Scientist: The target is a bacterial putative toxin-antitoxin system toxin component of the PIN family.

Target sequence: MRVVIDTNILVSGSINPHGAPGRVVDAVLTEAVTVLYDDRIIGEYRDVLRRLKFGFNQGDVDALALFIETTGELAAVKGLDVVLPDPDDLAFLEVADAGSADGLVTGNPKHFKPVRGRHRVNIWRPADLLSRLH

Starting minibinder: HHVDPEKLDLALTMLKWTYERREASGTLNAAHVVAAQLRFMFKLFNVRNEDELATFFRAYKAGVDADPELKRITAPISSYEDVLRVYREYRAA

Co-folded model of the target and the binder:
Amino acid sequence: MRVVIDTNILVSGSINPHGAPGRVVDAVLTEAVTVLYDDRIIGEYRDVLRRLKFGFNQGDVDALALFIETTGELAAVKGLDVVLPDPDDLAFLEVADAGSADGLVTGNPKHFKPVRGRHRVNIWRPADLLSRLH
Amino acid sequence: HHVDPEKLDLALTMLKWTYERREASGTLNAAHVVAAQLRFMFKLFNVRNEDELATFFRAYKAGVDADPELKRITAPISSYEDVLRVYREYRAA
């Protein structure tokens, strides 16, 4: 199972192991899924996880980022002619498309509904991914 | 073949964190957690063969033995023979 993970799922799941986002992070940490990424995505994971309001120390952020880079799959990105409500979300969709991901996991599927253009990436909530794992 | 001490420290931090998450959520299988995190370390240090595994294990074991929490956590997969079994399964996959 090869997936792109929205930053909010990684943050939520890292903070709270009990919910569906937490179980998605556990699937990453035990290699039940492979995370597809590029430099923009891994950079965003580091930047967001370092924010003081989440309570992560720098060593924990570096360890999680190193884990994802080591066990994940780097995608060679080709641009998409797609406009999203938030242009910062385009990197996730582009990686999912270029890497032929099985799905893009997000708590906010509306963020990946294009304002302009089209895509064929499966957009999953955390529960959708978890129902496909055994 | 070289095991970077800084990267090893990060990997052992990840092992503790993964264990604590699973313990907190009531989903802990200690052997499964340790095996998964060992496979991450085999990739991280590019452990290509059993001679390199022996070098890796010496550094890994020294790091584990220096931390009472890591000794407890890794008890189900602690000997070189245990780690070698995990490595052989990793190479066969």
């Amino acid at each position: 199972m090869r997936v792109v993970i929205d930053t909010n799922i990684l943050v939520s799941g890292s903070i709270n192991p009990h919910g569906a986002p937490g179980r998605v992070v556990d699937a990453v940490l035990t290699e039940a899924v492979t995370v597809l990424y590029d430099d923009r995505i891994i950079g965003e994971y580091r930047d967001v996880l370092r924010r003081l309001k989440f309570g992560f120390n720098q060593g924990d952020v570096d360890a999680l980022a190193l884990f994802i880079e080591t066990t994940g799959e780097l995608a060679a990105v080709k641009g998409l002619d797609v406009v999203l409500p938030d242009p910062d979300d385009l990197a996730f969709l582009e990686v999912a498309d270029a890497g032929s991901a099985d799905g893009l996991v997000t708590g906010n599927p509306k963020h990946f509904k294009p304002v302009r253009g089209r895509h064929r990436v499966n957009i999953w909530r955390p529960a959708d991914l978890l129902s496909r794992l055994h | 073949h070289h095991v970077d001490p800084e990267k090893l420290d990060l990997a052992l931090t990840m092992l503790k964190w993964t264990y604590e998450r699973r313990e907190a959520s009531g989903t802990l299988n200690a052997a499964h957690v340790v095996a998964a995190q060992l496979r991450f370390m085999f990739k991280l240090f590019n452990v290509r063969n059993e001679d390199e595994l022996a070098t890796f294990f010496r550094a890994y074991k020294a790091g584990v033995d220096a931390d009472p929490e890591l000794k407890r956590i890794t008890a189900p997969i602690s000997s070189y023979e245990d780690v070698l079994r995990v490595y052989r399964e990793y190479r066969a996959a």

All the structures and binding effects we discuss are predicted by computation, not measured in a laboratory.

The first round puts glutamate in place of Ala24, a residue in the binder's first helix that grazes the target's Pro17 and His18. Is predicted binding tighter or looser?

Colleague: Neither; predicted affinity is about the same, so the starting design remains the current lead. The glutamate rests against target Pro17 but gains no charged partner, which may be why it adds so little.

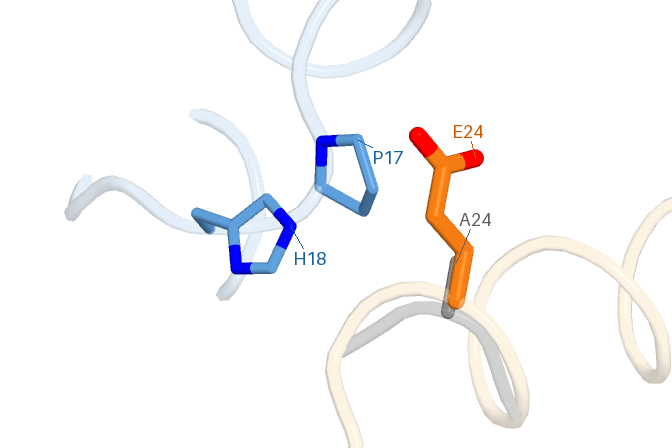
Glutamate (orange) in place of binder Ala24 (gray), with target Pro17 and His18 in blue. In every panel, a dashed line is a polar contact in that particular model; the text goes by what most predictions agree on, which may be fewer bonds.

Scientist: Leu44, in the binder's second helix, lies against the target's Leu66 and Thr70. Sum up the effect of glutamine there.

Colleague: Greatly reduced binding is predicted. No reliable bound arrangement emerges, so there are no new contacts to describe. A polar amide is probably a poor substitute for leucine against this largely nonpolar patch.

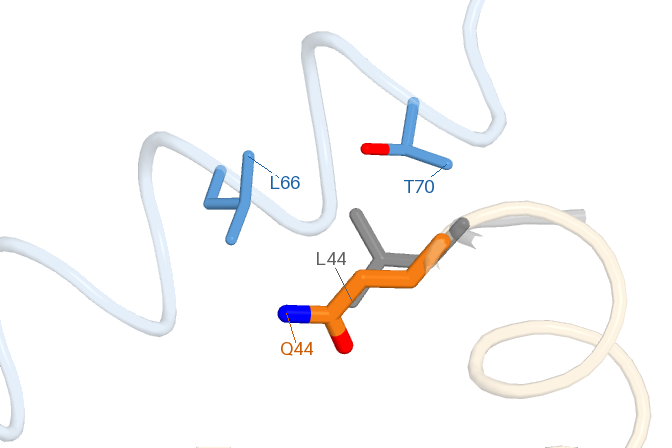
Glutamine in place of binder Leu44, with target Leu66 and Thr70.

Scientist: Arg21, in the binder's first helix, hydrogen-bonds to the target backbone at Gly13, Ser14 and Gly22, rests on Pro17 and Val25, and forms a salt bridge with Asp26. Would glutamine in its place change binding?

Colleague: Yes, it is predicted to bind more weakly. Glutamine keeps the bonds to target Gly13 and Gly22 and touches Pro17, Val25 and Leu29, but loses the Ser14 bond and the salt bridge. Those losses seem to outweigh new contacts nearby, including a hydrogen bond from binder Ser25 to target Asp26.

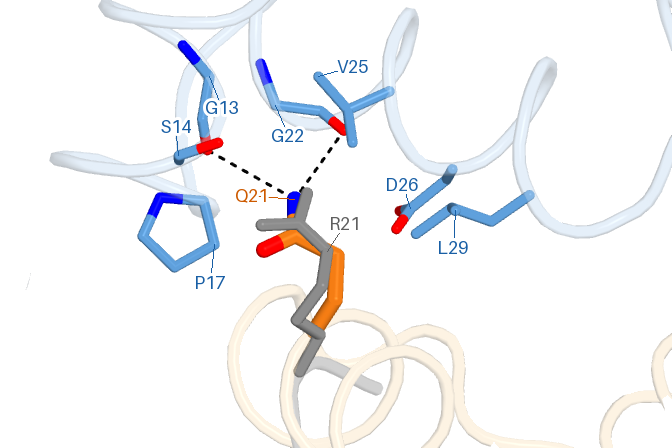
Glutamine in place of binder Arg21, with target Gly13, Ser14, Gly22, Asp26 and their neighbours.

Scientist: Take lysine in place of binder Leu44, which contacts the target's Leu66 and Thr70. Tighter or looser than the current lead?

Colleague: Far looser in the prediction, with no dependable placement on the target. Lysine has a long hydrocarbon stem, but its charged tip is likely costly to bury beside target Leu66.

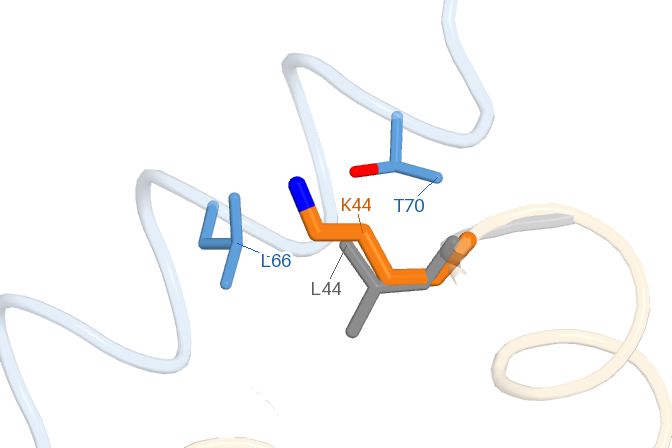
Lysine in place of binder Leu44, beside target Leu66 and Thr70.

Scientist: Met14, in the binder's first helix, sits against Ala63, Leu64 and Phe67 on a target helix. What does leucine in its place do?

Colleague: It enhances predicted binding, and this variant becomes the current lead. Leucine keeps target Ala63 and Phe67 and trades Leu64 for Leu29. Its branched end may fit well between the two target helices, and it has less flexibility to lose on binding than methionine.

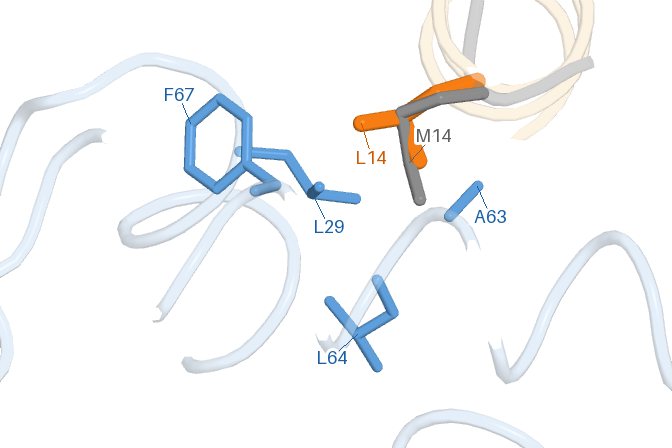
Leucine in place of binder Met14, with target Leu29, Ala63, Leu64 and Phe67.

Scientist: In this lead, binder Ala24 makes a backbone hydrogen bond to target His18. Would glutamate in place of Ala24 make a difference now?

Colleague: No, essentially none to computed binding, so alanine stays. The glutamate only brushes target Pro17 and His18. The hydrogen bond goes without evident cost, suggesting that it contributes little.

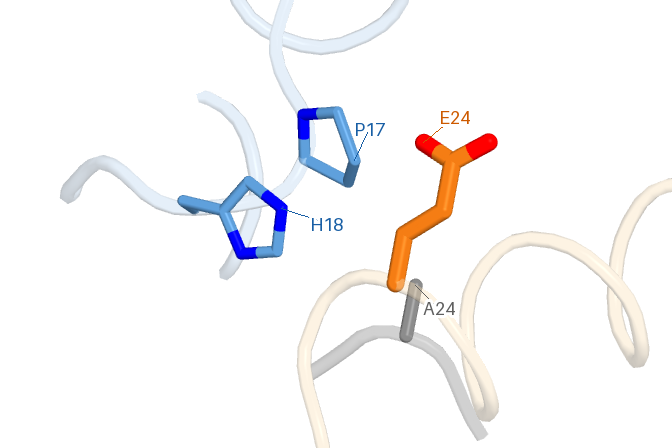
Glutamate in place of binder Ala24, near target Pro17 and His18.

Scientist: Binder Arg21 now bonds to the backbone of target Gly13 and Gly22, lies on Pro17 and Val25, and pairs with Asp26. Is binding tighter or looser with leucine there?

Colleague: Much looser, as modelled. Leucine still meets target Pro17 and Val25, but its side chain can form neither hydrogen bonds nor a salt bridge, which probably explains the drop. Binder Arg22 takes over the pairing with target Asp26 without rescuing the design, and binder Trp17 and Lys43 each lose some packing.

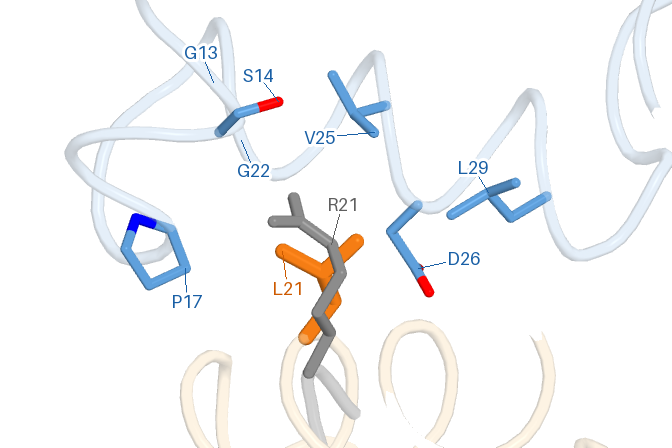
Leucine in place of binder Arg21, with target residues including Pro17, Val25 and Asp26.

Scientist: Gln37, in the binder's second helix, hydrogen-bonds to the backbone of target Leu29. What is the consequence of lysine in its place?

Colleague: Reduced binding is expected, although lysine makes the same bond. Elsewhere, binder Trp17 parts from target Leu29, binder Ala36 from target Thr30, and binder Ala24 from target His18. Perhaps accommodating the longer, charged side chain disturbs the surrounding fit.

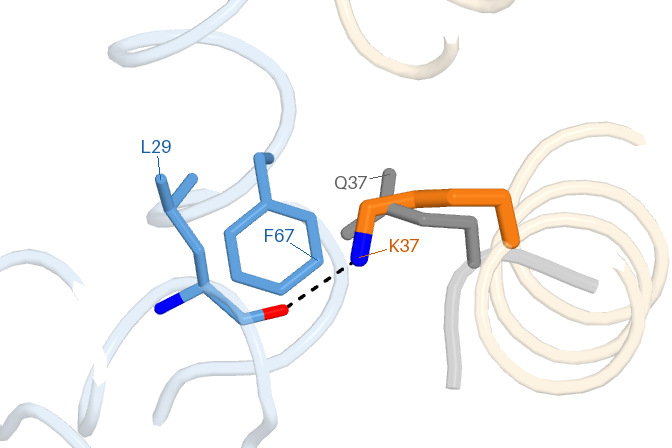
Lysine in place of binder Gln37, with target Leu29 and Phe67.

Scientist: On the same binder helix, Lys43 forms a salt bridge with target Glu31 and leans on Thr71. Would isoleucine in place of Lys43 bind any differently?

Colleague: Yes, far more weakly, by prediction. Isoleucine touches target Thr70 and gives up both of lysine's partners. A short nonpolar side chain apparently cannot make up for the lost reach and charge pairing.

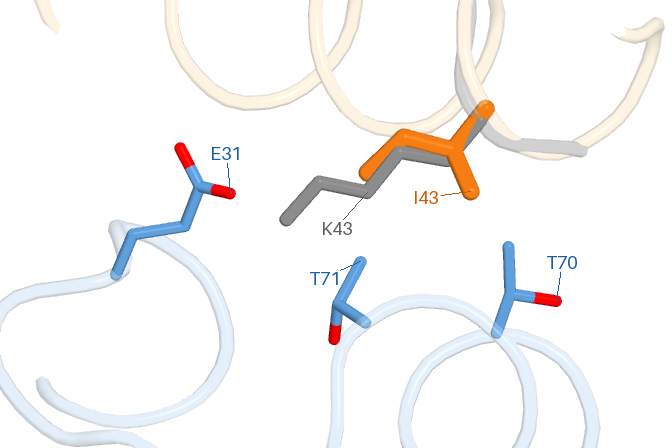
Isoleucine in place of binder Lys43, with target Glu31, Thr70 and Thr71.

Scientist: This round has valine in place of binder Leu14, which touches the target's Leu29, Ala63 and Phe67. Tighter or looser than the current lead?

Colleague: Predicted binding is looser, so leucine stays. Valine reaches only target Ala63. It is hydrophobic too, but one carbon smaller, and probably too short to span the gap to target Leu29 and Phe67.

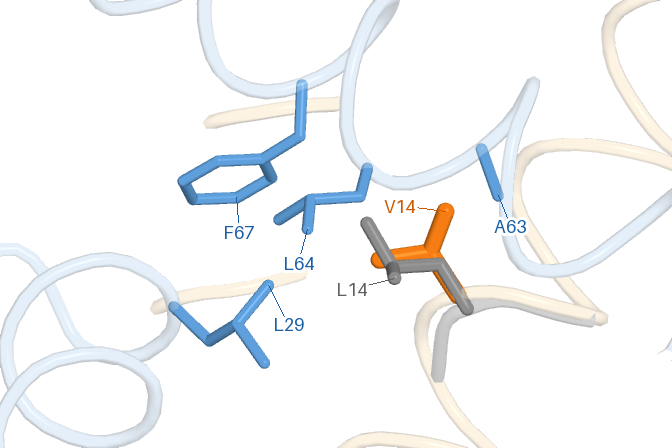
Valine in place of binder Leu14, with target Leu29, Ala63, Leu64 and Phe67.

Scientist: How would you sum up tryptophan in place of binder Gln37, the residue bonded to the backbone of target Leu29?

Colleague: Sharply reduced binding in the prediction. Tryptophan finds no lasting contact with the target, and the binder's Leu10, Leu14 and His32 lose touch with target Ala63, Leu29 and Thr30, respectively. Besides costing the hydrogen bond, the bulky ring may keep the helices from seating closely.

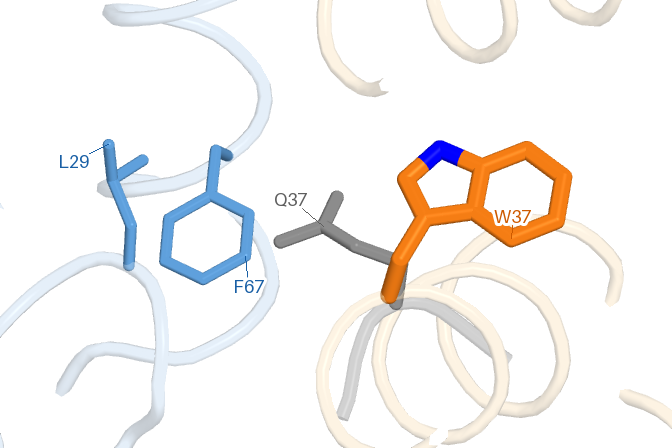
Tryptophan in place of binder Gln37, with target Leu29 and Phe67.

Scientist: Consider serine in place of binder Arg21, the partner of target Gly13, Pro17, Gly22, Val25 and Asp26. Would that swap alter binding?

Colleague: Yes, weaker binding is expected. Serine only skims target Pro17 and seems too short to reach arginine's other partners. Binder Arg22 pairs with target Asp26, while binder Ala24 loses its bond to target His18. The contacts do not clearly explain why serine costs less than leucine.

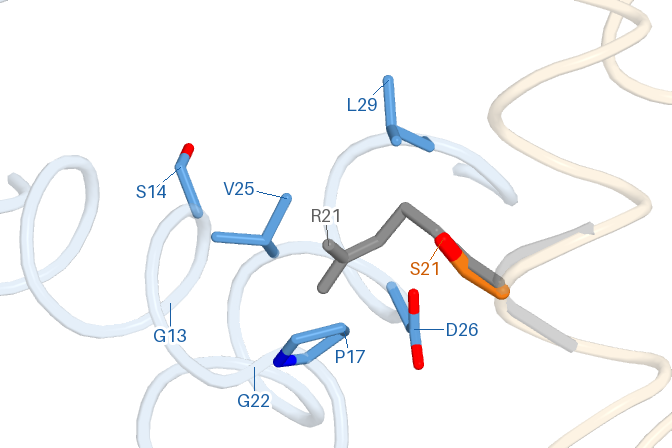
Serine in place of binder Arg21, with target residues including Gly13, Pro17, Gly22 and Asp26.

Scientist: With methionine in place of binder Leu44, which rests on target Leu66 and Thr70, is the hold tighter or looser?

Colleague: Much looser, as computed. Methionine retains target Leu66 but loses Thr70. Since glutamine and lysine also fare badly, the site seems to need leucine's branched shape as well as its nonpolar character.

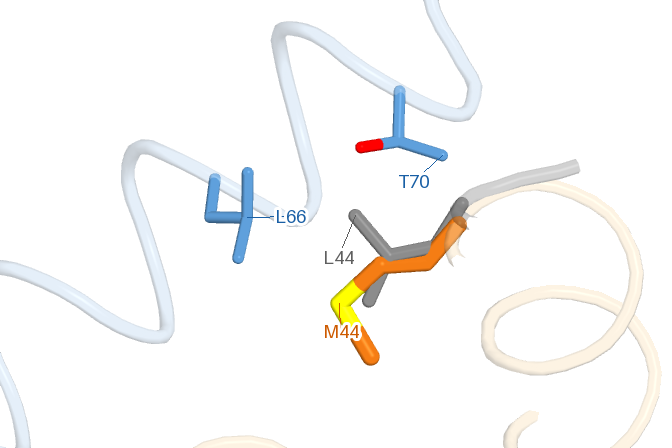
Methionine in place of binder Leu44, with target Leu66 and Thr70.

Scientist: What follows from lysine in place of binder Arg21, which links target Asp26 to the backbone at Gly13 and Gly22 while lying over Pro17 and Val25?

Colleague: A large reduction in predicted binding. Lysine makes only glancing contact with target Gly13, Pro17 and Asp26, and binder Trp17 leaves target Ser14. Positive charge alone appears insufficient. Arginine's flat guanidinium group can donate hydrogen bonds across a wider span than lysine's single amino group, which likely suits these scattered partners.

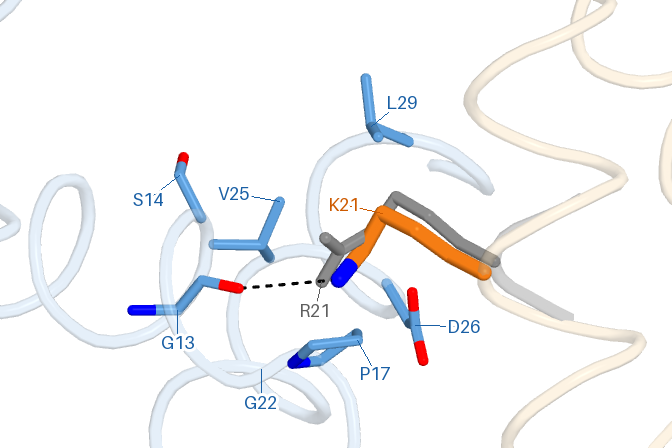
Lysine in place of binder Arg21, with target residues including Gly13, Ser14, Pro17 and Asp26.

Scientist: Would tyrosine in place of binder Leu14, amid target Leu29, Ala63 and Phe67, bind differently from the current lead?

Colleague: Yes, it is predicted to bind far more weakly, and how it would sit on the target is uncertain. A large ring with a polar hydroxyl may overfill a space that suits leucine, admits methionine and is underfilled by valine.

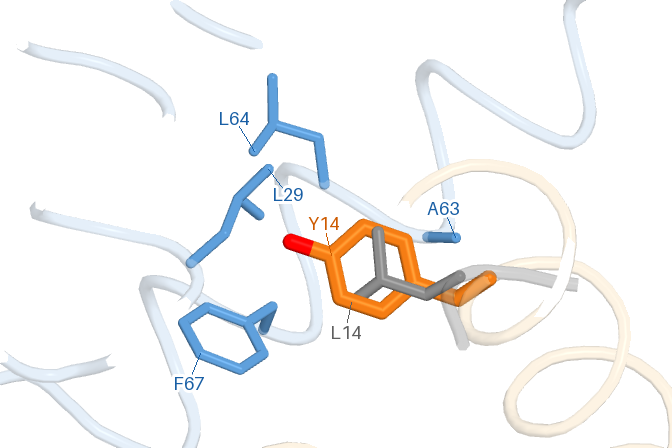
Tyrosine in place of binder Leu14, with target Leu29, Ala63, Leu64 and Phe67.

Scientist: Leu10, in the binder's first helix, lies along the target's Gly59, Asp62 and Ala63. Does phenylalanine in its place make a tighter or a looser binder?

Colleague: A far looser one, the prediction says. Phenylalanine touches only target Gly59, and binder Leu44 slips off target Thr70. The target's small glycine and alanine probably allow a close approach that a rigid ring obstructs.

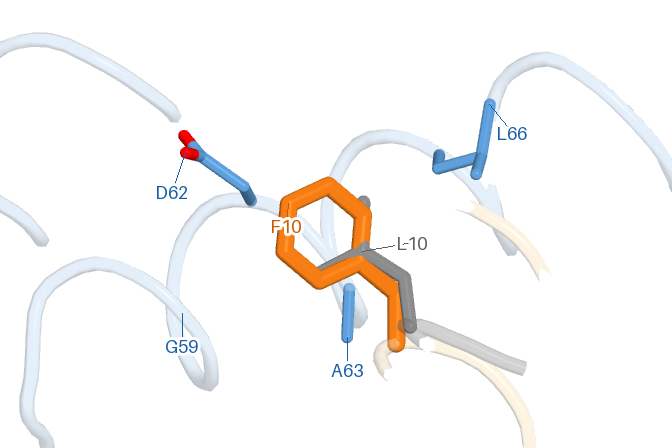
Phenylalanine in place of binder Leu10, with target Gly59, Asp62, Ala63 and Leu66.

Scientist: Arg22, also in the binder's first helix, lightly touches target Thr30 in the current lead. Summarise the effect of methionine in its place.

Colleague: Enhanced binding is predicted, and the swap joins Leu14 in the current lead. Methionine settles against target Asp26 and Thr30, though binder Ala24 loses its bond to target His18. With binder Arg21 already pairing with that aspartate, a flexible, uncharged neighbour may cover this surface better than another arginine.

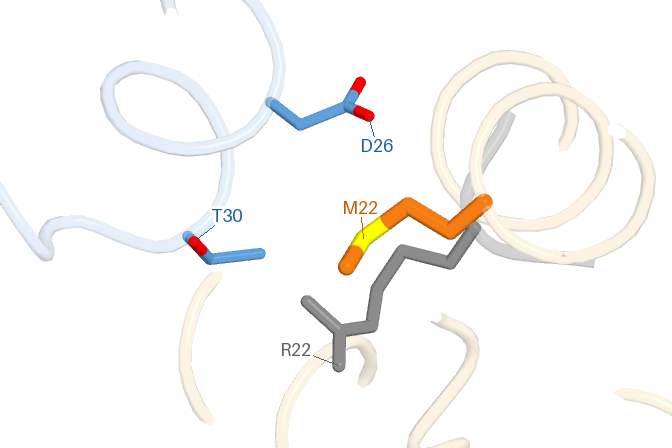
Methionine in place of binder Arg22, with target Asp26 and Thr30.

Scientist: Pro68, in the binder's fourth helix, has no persistent contact with the target. Would glutamate in its place change binding?

Colleague: No, modelled binding is essentially unaltered, and proline stays. Glutamate does not engage the target either, presumably because the position lies away from the interface.

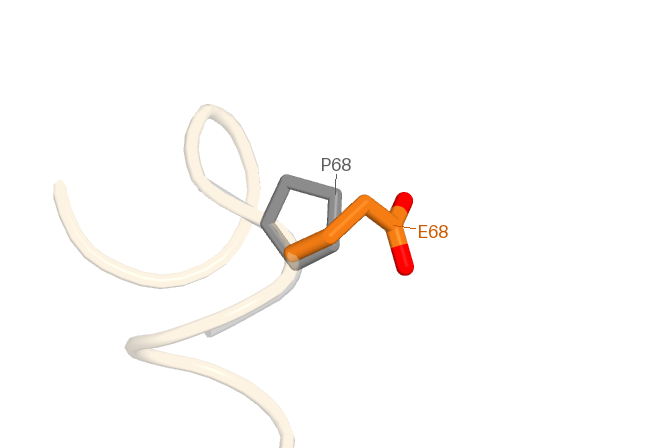
Glutamate in place of binder Pro68, with no target residue near enough to draw.

Scientist: Which design comes out best overall?

Colleague: The binder with leucine in place of Met14 and methionine in place of Arg22. It is predicted to bind far better than the starting design, and its interface is modelled with confidence.

Its sequence is: HHVDPEKLDLALTLLKWTYERMEASGTLNAAHVVAAQLRFMFKLFNVRNEDELATFFRAYKAGVDADPELKRITAPISSYEDVLRVYREYRAA

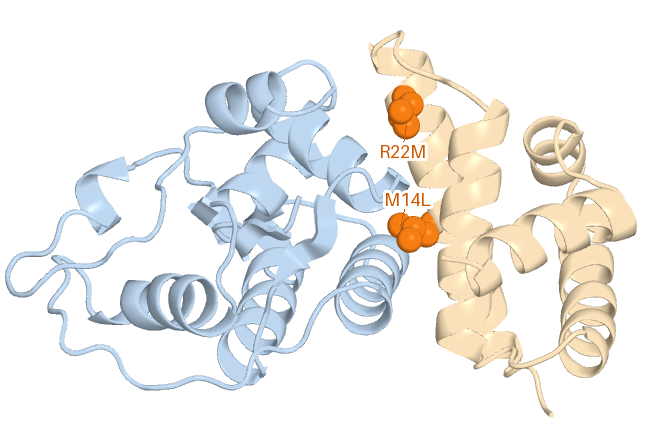
The final complex, with the target pale blue, the binder pale orange and the changed binder side chains, Leu14 and Met22, as orange spheres.

Scientist: So what does this target want from a binder?

Colleague: The predictions favor closely fitted nonpolar side chains along the target helix that carries Ala63, Leu66, Phe67 and Thr70. Leucine is the best of those tried at binder positions 10, 14 and 44. Binder Trp17 and Phe40 also pack broadly on the target, though no swap tests them.

They also favor precise polar contacts: binder Arg21 to target Asp26 and the nearby backbone, binder Gln37 to the backbone of target Leu29, and binder Lys43, alongside the untested Arg39, to target Glu31. At binder position 22, methionine covering target Asp26 and Thr30 is preferred to arginine.

On the binder, they argue against aromatic bulk at 10, 14 or 37, a shorter side chain at 14, lysine at 37, isoleucine at 43, and polar or charged groups at 44. Glutamate at 24 or 68 makes little difference. Even conservative swaps, such as lysine for Arg21 or methionine for Leu44, carry large predicted costs, so side chains here appear to need the matching shape and reach as well as the matching chemistry.